# Reshaping an antibody interface with an SseB N-terminal domain protein

The target was an SseB protein N-terminal domain-containing protein from Streptosporangiaceae, and the sequence used may be just one domain of it.

Target sequence: MSDIPLFVPIRIGASFLSLRLFRTPSGTRTAVAFSSSARLAEVLGAEQPWTRISEPGLRGLLQDLGVVGVVVDPTVTPVQRVA

The binder was an antibody Fv, with residues numbered sequentially along each chain rather than by an antibody scheme.

Starting VH and VL: VH: QVQLPESGPRLVKPSETLSLTCSVSGESKSGATNAWTWIRQHPGKGLEWIGNIGFFGYTAYSPSLKTRLTISIDTSKNQFYLRLNSATAADTAVYYCARIQDRRQLLGGGPDDEDVWGQGTTVTVSS VL: DIVMTQSPLSLPVTPGEPASISCRSSQSLLDSDGNTYLDWYLQKPGQSPQLLIYLVSNRASGVPDRFSGSGSGTYFTLKISRVEAEDVGVYYCMQSTESPPTFGQGTKVEIK

Structure prediction before any mutation:
């Protein structure tokens, strides 16, 4: 009952779904999550696919991914360094 | 270094179930950006995608195999599995497991999330 | 299923010379997201396949710059500017724009 749903951006491929991760300028991974799909669409665009996940579910998923942090309700997209 | 050894019976009788395990060893992480994939190579032939499992356990299967095919994952053991029911001689092949990274994720650079392949295991379906 | 057709199927090469492999798909590999999911793999003798090029033209980490990929739509090319002995093996193109992902038949590159 105390689980607060989060909305996380995903990537849809022909054969699988993946979590969309972002990178810091140093190249390390970060994740973003949103308290509503409306906030997600505002920052990442209305066409960005997403899924709901509980906060404990997200923490479990992320502990295996080497993510340095989770940003909840960012106001701008975390920037990934491009080579 | 991440390794993906495949294991399971190397000889399977026709009509029985072909079962393989891919064990993920080393510093590998879960597959939220990866697809845990089975690919096979028939004797003297090229590569054939069998199926994969990824984020939240979503599976995709080759249409020609999907009625006989189950792919599953146990993240607590760092293993994923191939089960192919009702084996026939046509299933004789080298079977590879692979961790395949979402290509869009690769565009940002960084080498530690790129594809990893197992060494392959030969399965023969024969009386 | 999208059929991937490679040419040539056998490519004897002399070290130091250029090499070119083509790959044709039965339909466009341009996805609605604007990406073209065409990859190249090399399987060296006795080894598992390894990714060389992804999304048409991006080299995978550790892949020498003598390898380059190009193309669009239904026709794609892998080029090796100066072949080295370590480049022998079977090269595969693969599409993942549509399920199921499919491979070309392979091009065997060997020293003549």
């Amino acid at each position: 009952m105390s689980d607060i749903p989060l909305f996380v951006p995903i990537r849809i491929g022909a054969s699988f779904l993946s979590l969309r991760l972002f990178r810091t300028p140093s190249g390390t991974r970060t994740a973003v999550a949103f308290s509503s799909s409306a906030r997600l669409a505002e920052v990442l665009g209305a066409e960005q696919p997403w899924t709901r996940i509980s906060e404990p579910g997200l923490r479990g998923l992320l502990q295996d991914l080497g993510v340095v942090g989770v940003v909840v309700d960012p106001t701008v997209t975390p920037v990934q360094r491009v080579a | 270094q991440v390794q993906l050894p495949e294991s399971g019976p190397r000889l399977v009788k026709p009509s029985e179930t072909l079962s393989l395990t891919c064990s993920v060893s080393g510093e590998s992480k879960s597959g939220a950006t990866n697809a845990w994939t089975w690919i096979r190579q028939h004797p003297g032939k090229g590569l054939e995608w069998i199926g994969n499992i990824g984020f939240f356990g979503y599976t995709a299967y080759s249409p020609s195999l999907k009625t006989r095919l189950t792919i599953s994952i146990d993240t607590s053991k760092n293993q994923f599995y191939l089960r192919l029911n009702s084996a026939t001689a046509a299933d004789t092949a080298v079977y590879y497991c692979a961790r395949i990274q979402d290509r869009r994720q690769l565009l940002g650079g960084g080498p530690d999330d790129e594809d990893v392949w197992g060494q392959g295991t030969t399965v023969t379906v024969s009386s | 299923d999208i059929v991937m057709t490679q040419s040539p199927l056998s490519l004897p090469v002399t070290p130091g010379e250029p090499a070119s492999i083509s790959c044709r798909s039965s339909q466009s590999l341009l996805d609605s997201d604007g990406n073209t999911y065409l990859d190249w793999y090399l399987q060296k003798p006795g080894q598992s396949p390894q990714l060389l090029i992804y999304l048409v033209s991006n080299r995978a980490s550790g892949v020498p710059d003598r390898f380059s990929g190009s193309g669009s739509g239904t026709y794609f090319t892998l080029k090796i500017s100066r072949v080295e002995a370590e480049d022998v093996g079977v090269y595969y193109c693969m599409q993942s724009t549509e399920s199921p992902p499919t491979f070309g038949q392979g091009t065997k590159v060997e020293i003549k």

The site centered on the target's loop A14 to F16 and the adjoining strand L17 to L19, with a hydrophobic patch around I10 and L61 and a set of arginines, R11, R23 and R29. Every structure and outcome here was computed, and none was tested experimentally.

At the start, VH F55 and F56 covered the hydrophobic patch and its surroundings, while VH D102 hydrogen-bonded to target S18 and VH D113 paired with target R23 and R29. Each round altered the incumbent, the best design so far, and was judged against it.

## The loops around target A14 to R23

Round 1, VH T33H with VL S99L/P101V, was predicted to weaken binding. VH T33 had grazed target F16, S18, L19 and L21, while VL S99 and P101 had rested on target A14 and S15. The variant could not be placed reliably, so its new contacts were unknown and no single substitution could be blamed.

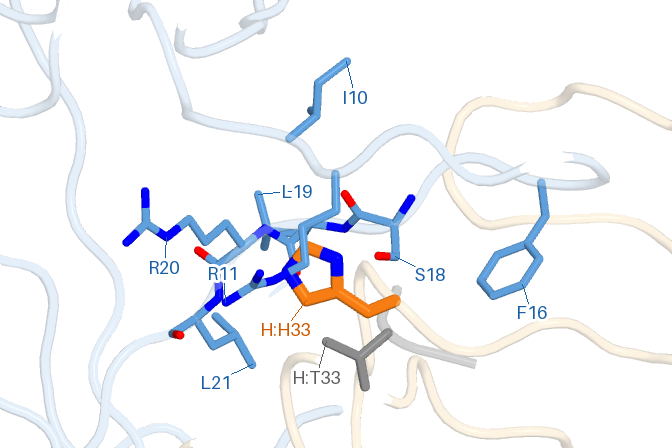
VH T33H laid onto the earlier pose near target F16, S18, L19 and L21, with the old side chain gray, the new one orange and target residues blue. Dashes in these pictures mark polar contacts in a single prediction; some don't hold up in repeat predictions, and the text doesn't count them.

In round 2, VH T33V alone was predicted to be neutral. Valine, which has threonine's shape but a methyl in place of the hydroxyl, packed against target L65. The hydroxyl therefore seemed dispensable, but the added contact brought no advantage and the starting design stayed.

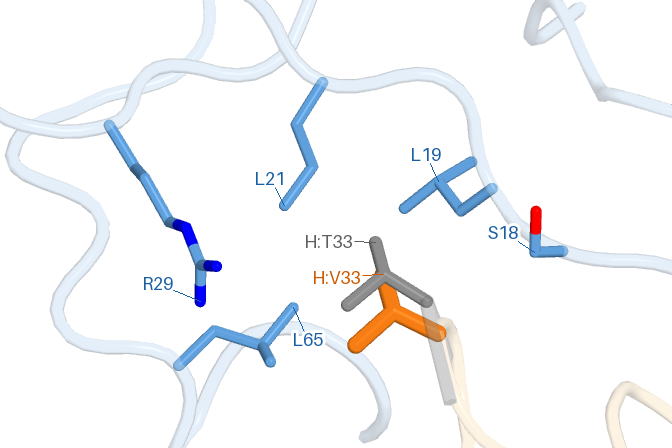
VH T33V with target L19, L21 and L65.

Round 3 combined VH N52I with VL E98D/S99H and was expected to hurt. VH N52 had lain lightly against target S15 and F16, and both VL residues had been beside target A14. Without a dependable pose, the loss could not be traced to any one of the three.

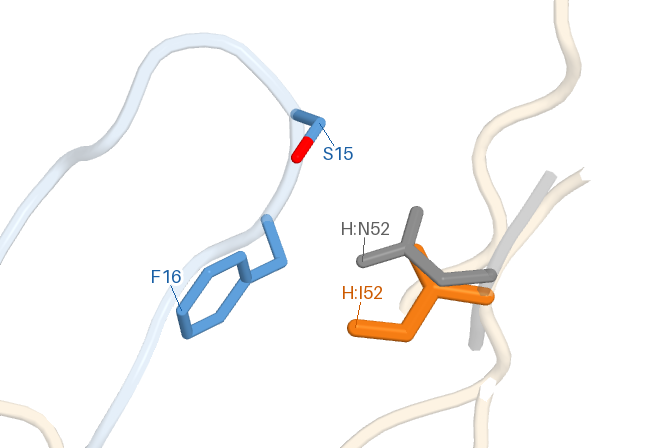
VH N52I laid onto the earlier pose beside target S15 and F16.

VH F56G/D102G with VL S99D, in round 4, was predicted to destabilize the complex severely. VH F56 had packed on target T51 and I53, and VH D102 had lain against target F16 while hydrogen-bonding to S18. Glycine can supply neither side-chain interaction and also loosens a loop. That was a plausible cause, although the pose was uncertain and VL S99D, at the contact with target A14, may have contributed.

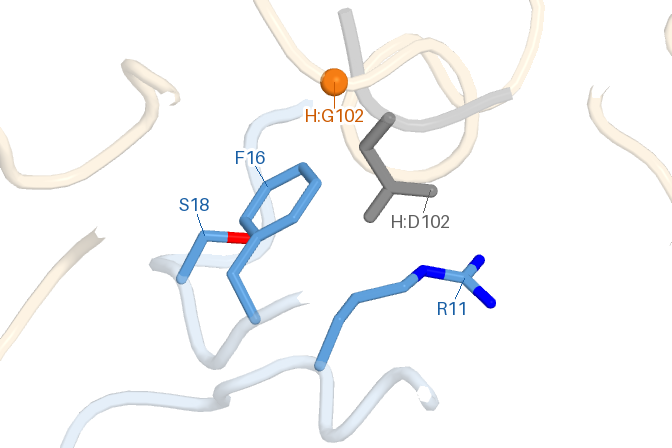
VH D102G with target R11, F16 and S18.

Round 5 made one substitution, VH Q105L, which was predicted to be strongly deleterious. The glutamine had only brushed target R11, L21 and R23, and the leucine variant had no reliable placement. Such light contacts did not explain so large a loss. One possibility was that this spot, among arginines and backbone groups, needed an amide able to donate and accept hydrogen bonds.

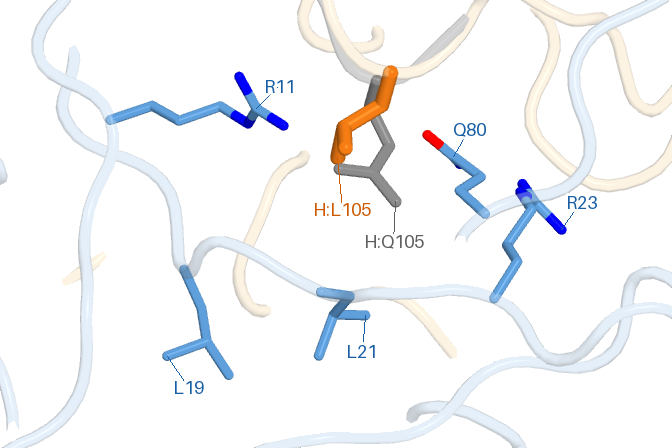
VH Q105L laid onto the earlier pose near target R11, L21 and R23.

In round 6, VH N34E/G108R with VL S96R was expected to hurt badly. The original residues had been at the fringes of target F16, R23 and A14, respectively, and no convincing pose emerged afterward. An arginine at VH 108 might have been repelled by target R23, but with three charges added together this remained a guess.

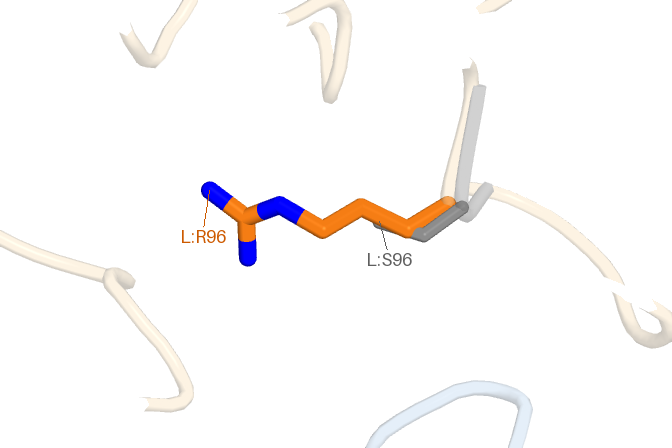
VL S96R laid onto the earlier pose, with no target residue close enough to draw.

## Target R11 and the neighboring strand

Round 7, VL Y37E, was predicted to strengthen binding. The CDR-L1 tyrosine had made no consistent contact, whereas glutamate formed a salt bridge with target R11. VH D102 also paired with that arginine, and VH Q105 gained hydrogen bonds to target S18 and the backbone of L21.

Because this substitution came alone, it earned the credit. Its carboxylate probably helped settle the target's positive side chain next to CDR-H3. The variant became the incumbent.

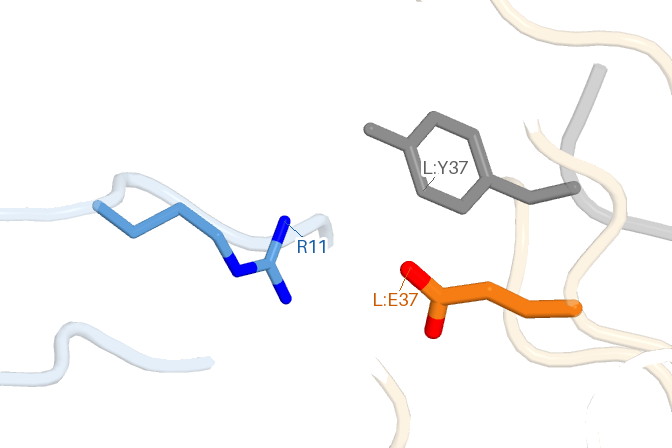
VL Y37E with target R11.

VH R104W was predicted to be harmless in round 8, but offered no gain. Tryptophan kept the packing on target R11 and A83 and removed a positive charge close to R11. Meanwhile, VH Q105 exchanged its bonds to target S18 and L21 for a backbone-mediated one to R23. These effects may have canceled, and the substitution was not retained.

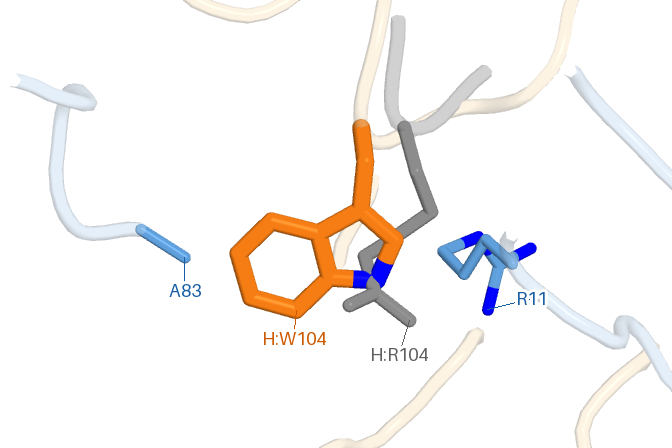
VH R104W with target R11 and A83.

For round 9, VH Y58T was expected neither to help nor to hurt. The CDR-H2 tyrosine had covered target S15, F16 and L17, while the smaller threonine only skimmed L17. VH N52 picked up packing on target S15, and VH K29 a backbone hydrogen bond to target D64. The ring appeared replaceable, though the incumbent kept it.

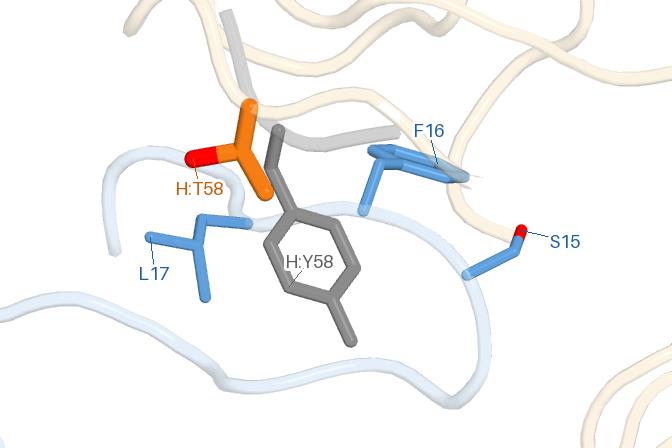
VH Y58T with target S15, F16 and L17.

Round 10's VH R103M was predicted to be neutral and was set aside. Arginine had scarcely reached target A83, and methionine made no lasting contact. VH A32 gained packing on target L61, while VH Q105 lost its bond to target S18. Removing this peripheral charge apparently mattered little.

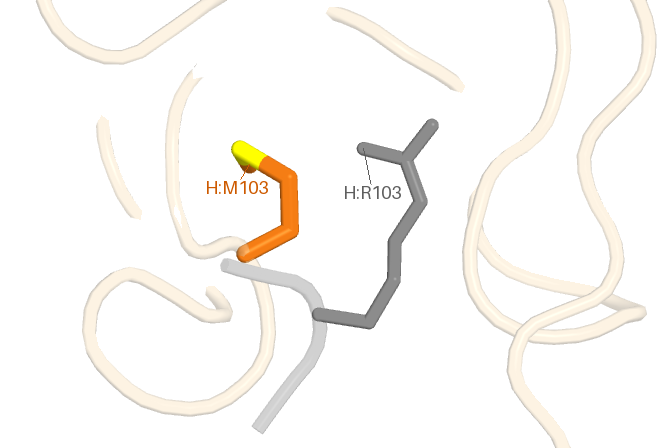
VH R103M, with no target residue close enough to draw.

## The flanks at target R29 and L61 to L65

In round 11, VH G31Q/D113E with VL S99A was predicted to leave binding about the same. VH Q31 just reached target D64 and L65, where glycine had made no regular contact. VH E113 preserved the salt bridge to target R29, and VL A99 still packed on target A14. Even a new bridge from VH D112 to target R29 did not displace the incumbent.

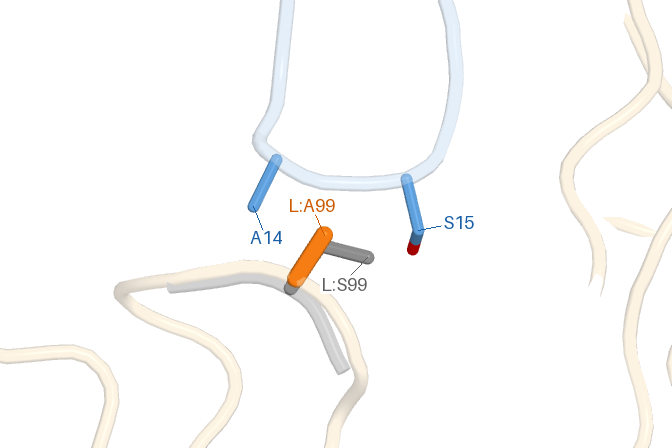
VL S99A with target A14 and S15.

Round 12 brought VH K29R/F55P/R104Y, which was predicted to stabilize the complex. VH K29 had only grazed target D64, but arginine hydrogen-bonded to target Q63 and made a backbone-mediated bond to D64. At VH 55, packing moved from target L61 to L17. VH Y104 stayed against target R11 without the like-charge conflict, though it no longer packed on A83.

VH A32 now packed on target L61 and bonded to it backbone to backbone, while VH Q105 lost its bonds to target S18 and L21. The compact proline may have let CDR-H1 approach the target's helix, but no substitution was isolated. All three were carried forward.

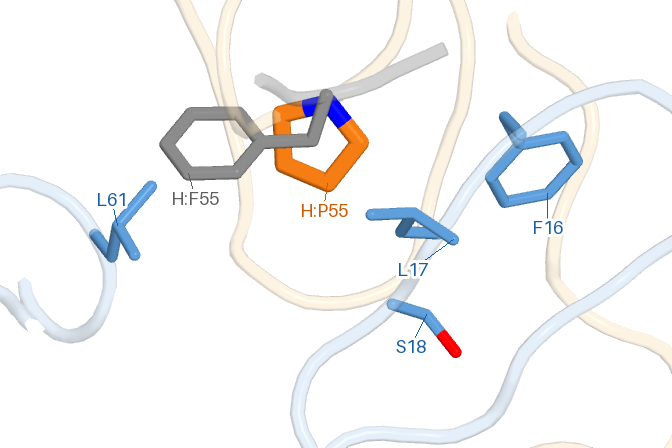
VH F55P with target F16, L17, S18 and L61.

VH Y104A/D113P with VL D33K, in round 13, was predicted to be beneficial. VH 104 traded packing on target R11 for a backbone hydrogen bond to target R81. Proline at VH 113 gave up the salt bridge to target R29, and VL 33 had no stable contact before or after.

VH Q105 now packed on target R11 and R20 and regained its bond to the L21 backbone, although some CDR-H1 and CDR-H2 contacts disappeared. A smaller neighbor and a stiffer loop may have seated the glutamine better. The three substitutions entered the incumbent together, their separate effects unknown.

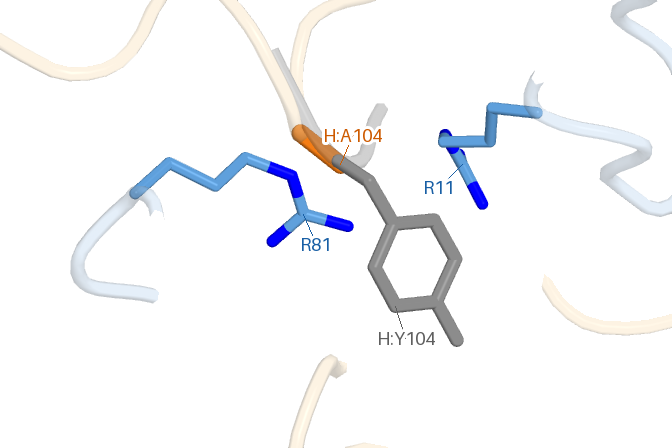
VH Y104A with target R11 and R81.

## The A14 loop and the backbone contacts at R29

Round 14 tested VL S99Y, which was predicted to be neutral and was not kept. Tyrosine touched target A14 more lightly than serine had. VH N52 and A60 gained contacts with target S15, and VH F56 with S18, while VH G110 lost its backbone bond to target R29. VL 99 thus tolerated a large ring here, a reason not to blame bulk at that position for rounds 1 and 3.

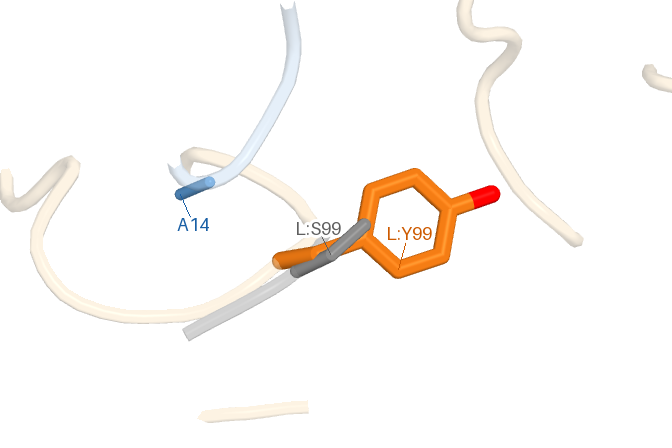
VL S99Y with target A14.

VH L106I was predicted to be harmful in round 15. Both isomers packed on target R29 and formed a backbone hydrogen bond to it. The bond from VH G110 to that arginine disappeared, but it had also vanished harmlessly in round 14, so the contacts did not fully explain the result. Isoleucine branches nearer the backbone and may have suited the loop's shape less well. Leucine stayed.

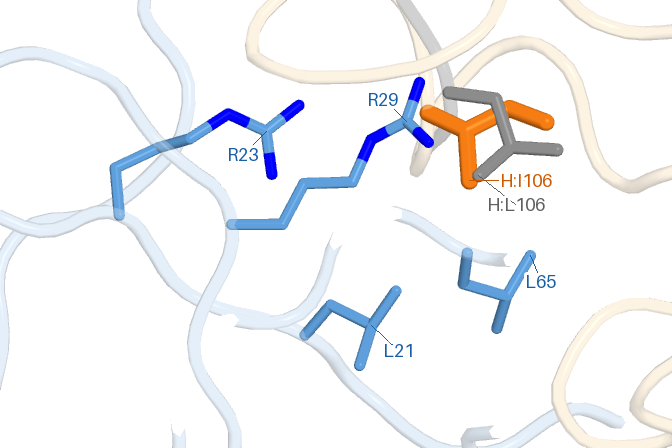
VH L106I with target L21, R23, R29 and L65.

In round 16, VH Y58F/G110L with VL S96G was predicted to weaken binding greatly. VH 58 shifted from target L17 to S15 and F16, and VL 96 kept only a slight touch on target A14. VH L110 packed on target R29 in place of glycine's backbone bond. VH L106 lost its hold on that arginine, and VH Q105 its backbone bond to target R23.

Glycine permits turns that leucine disfavors, so a distorted CDR-H3 was a reasonable, though unisolated, explanation. New packing elsewhere did not compensate, and the incumbent stood.

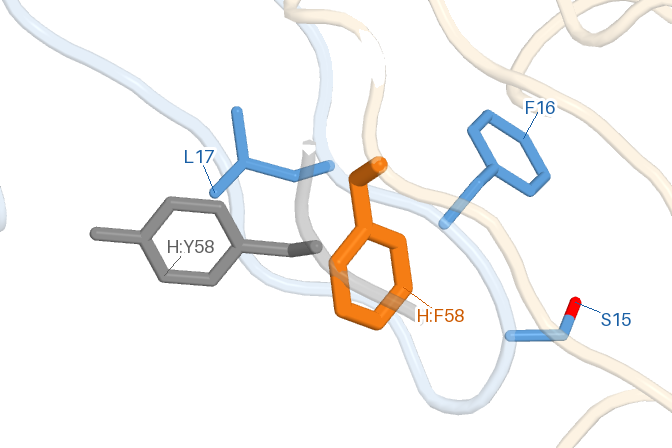
VH Y58F with target S15, F16 and L17.

Round 17, VH G31F/N52Q/R103I, was expected to hurt. VH F31 packed on target L61, which glycine had only brushed, and VH Q52 retained the hydrogen bond to the target S15 backbone. VH I103 lost arginine's faint contact with target F16.

VH A35 and D102 also came off target F16, and VH F56 off L19. Although other packing appeared, including VH Y58 on target F16, disturbing these central contacts may have outweighed it. The set was dropped.

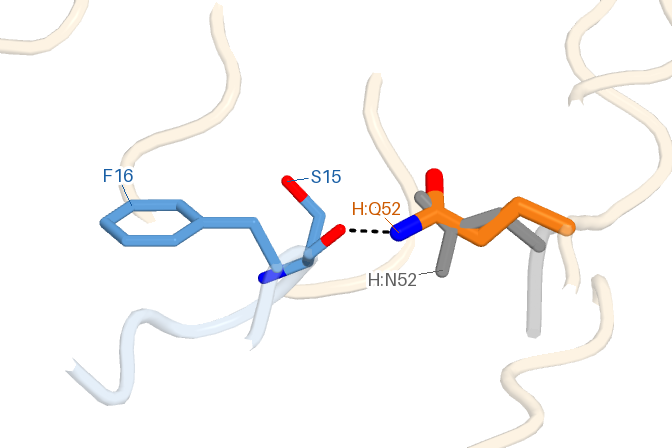
VH N52Q with target S15 and F16.

## The resulting interface

The best design was the incumbent from round 13, carrying VH K29R/F55P/R104A/D113P and VL D33K/Y37E. It was predicted to bind far more strongly than the start, with moderate confidence in the modelled interface.

Final VH and VL: VH: QVQLPESGPRLVKPSETLSLTCSVSGESRSGATNAWTWIRQHPGKGLEWIGNIGPFGYTAYSPSLKTRLTISIDTSKNQFYLRLNSATAADTAVYYCARIQDRAQLLGGGPDPEDVWGQGTTVTVSS VL: DIVMTQSPLSLPVTPGEPASISCRSSQSLLDSKGNTELDWYLQKPGQSPQLLIYLVSNRASGVPDRFSGSGSGTYFTLKISRVEAEDVGVYYCMQSTESPPTFGQGTKVEIK

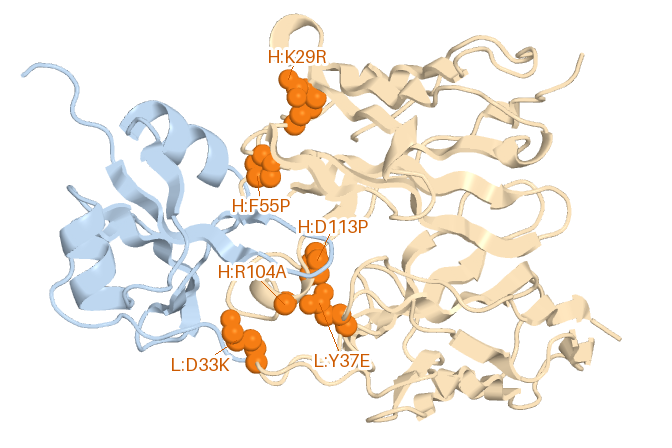
The whole final complex, with the target pale blue, the binder pale orange and side chains that differ from the start as orange spheres.

The predictions favored acidic partners for target R11, supplied by VL E37 and VH D102, with the glutamate providing the only gain traced to a single substitution. They also favored glutamine at VH 105, where it hydrogen-bonded to target S18 and the backbone of L19 and L21. Target R23 and R29 were held largely through the CDR-H3 backbone, supporting leucine at VH 106 and glycines at VH 108 to 110. The salt bridge from VH 113 was not required.

On the hydrophobic side, the favored design placed an aromatic ring, VH F56, against target I10, L19, T51 and L61, and a small residue, VH A32, against L19 and L61. VH A35, I100 and D102 surrounded target F16, while VH 33, 58, 103 and 104 and VL 99 tolerated some variation.

The predictions argued against leucine at VH 105 and isoleucine at VH 106. Less directly, since these came in combinations, they discouraged stripping the side chains from VH 56 and 102, putting bulky residues in the CDR-H3 glycine stretch, and adding packing at the edge at the expense of existing contacts with target F16 and L19.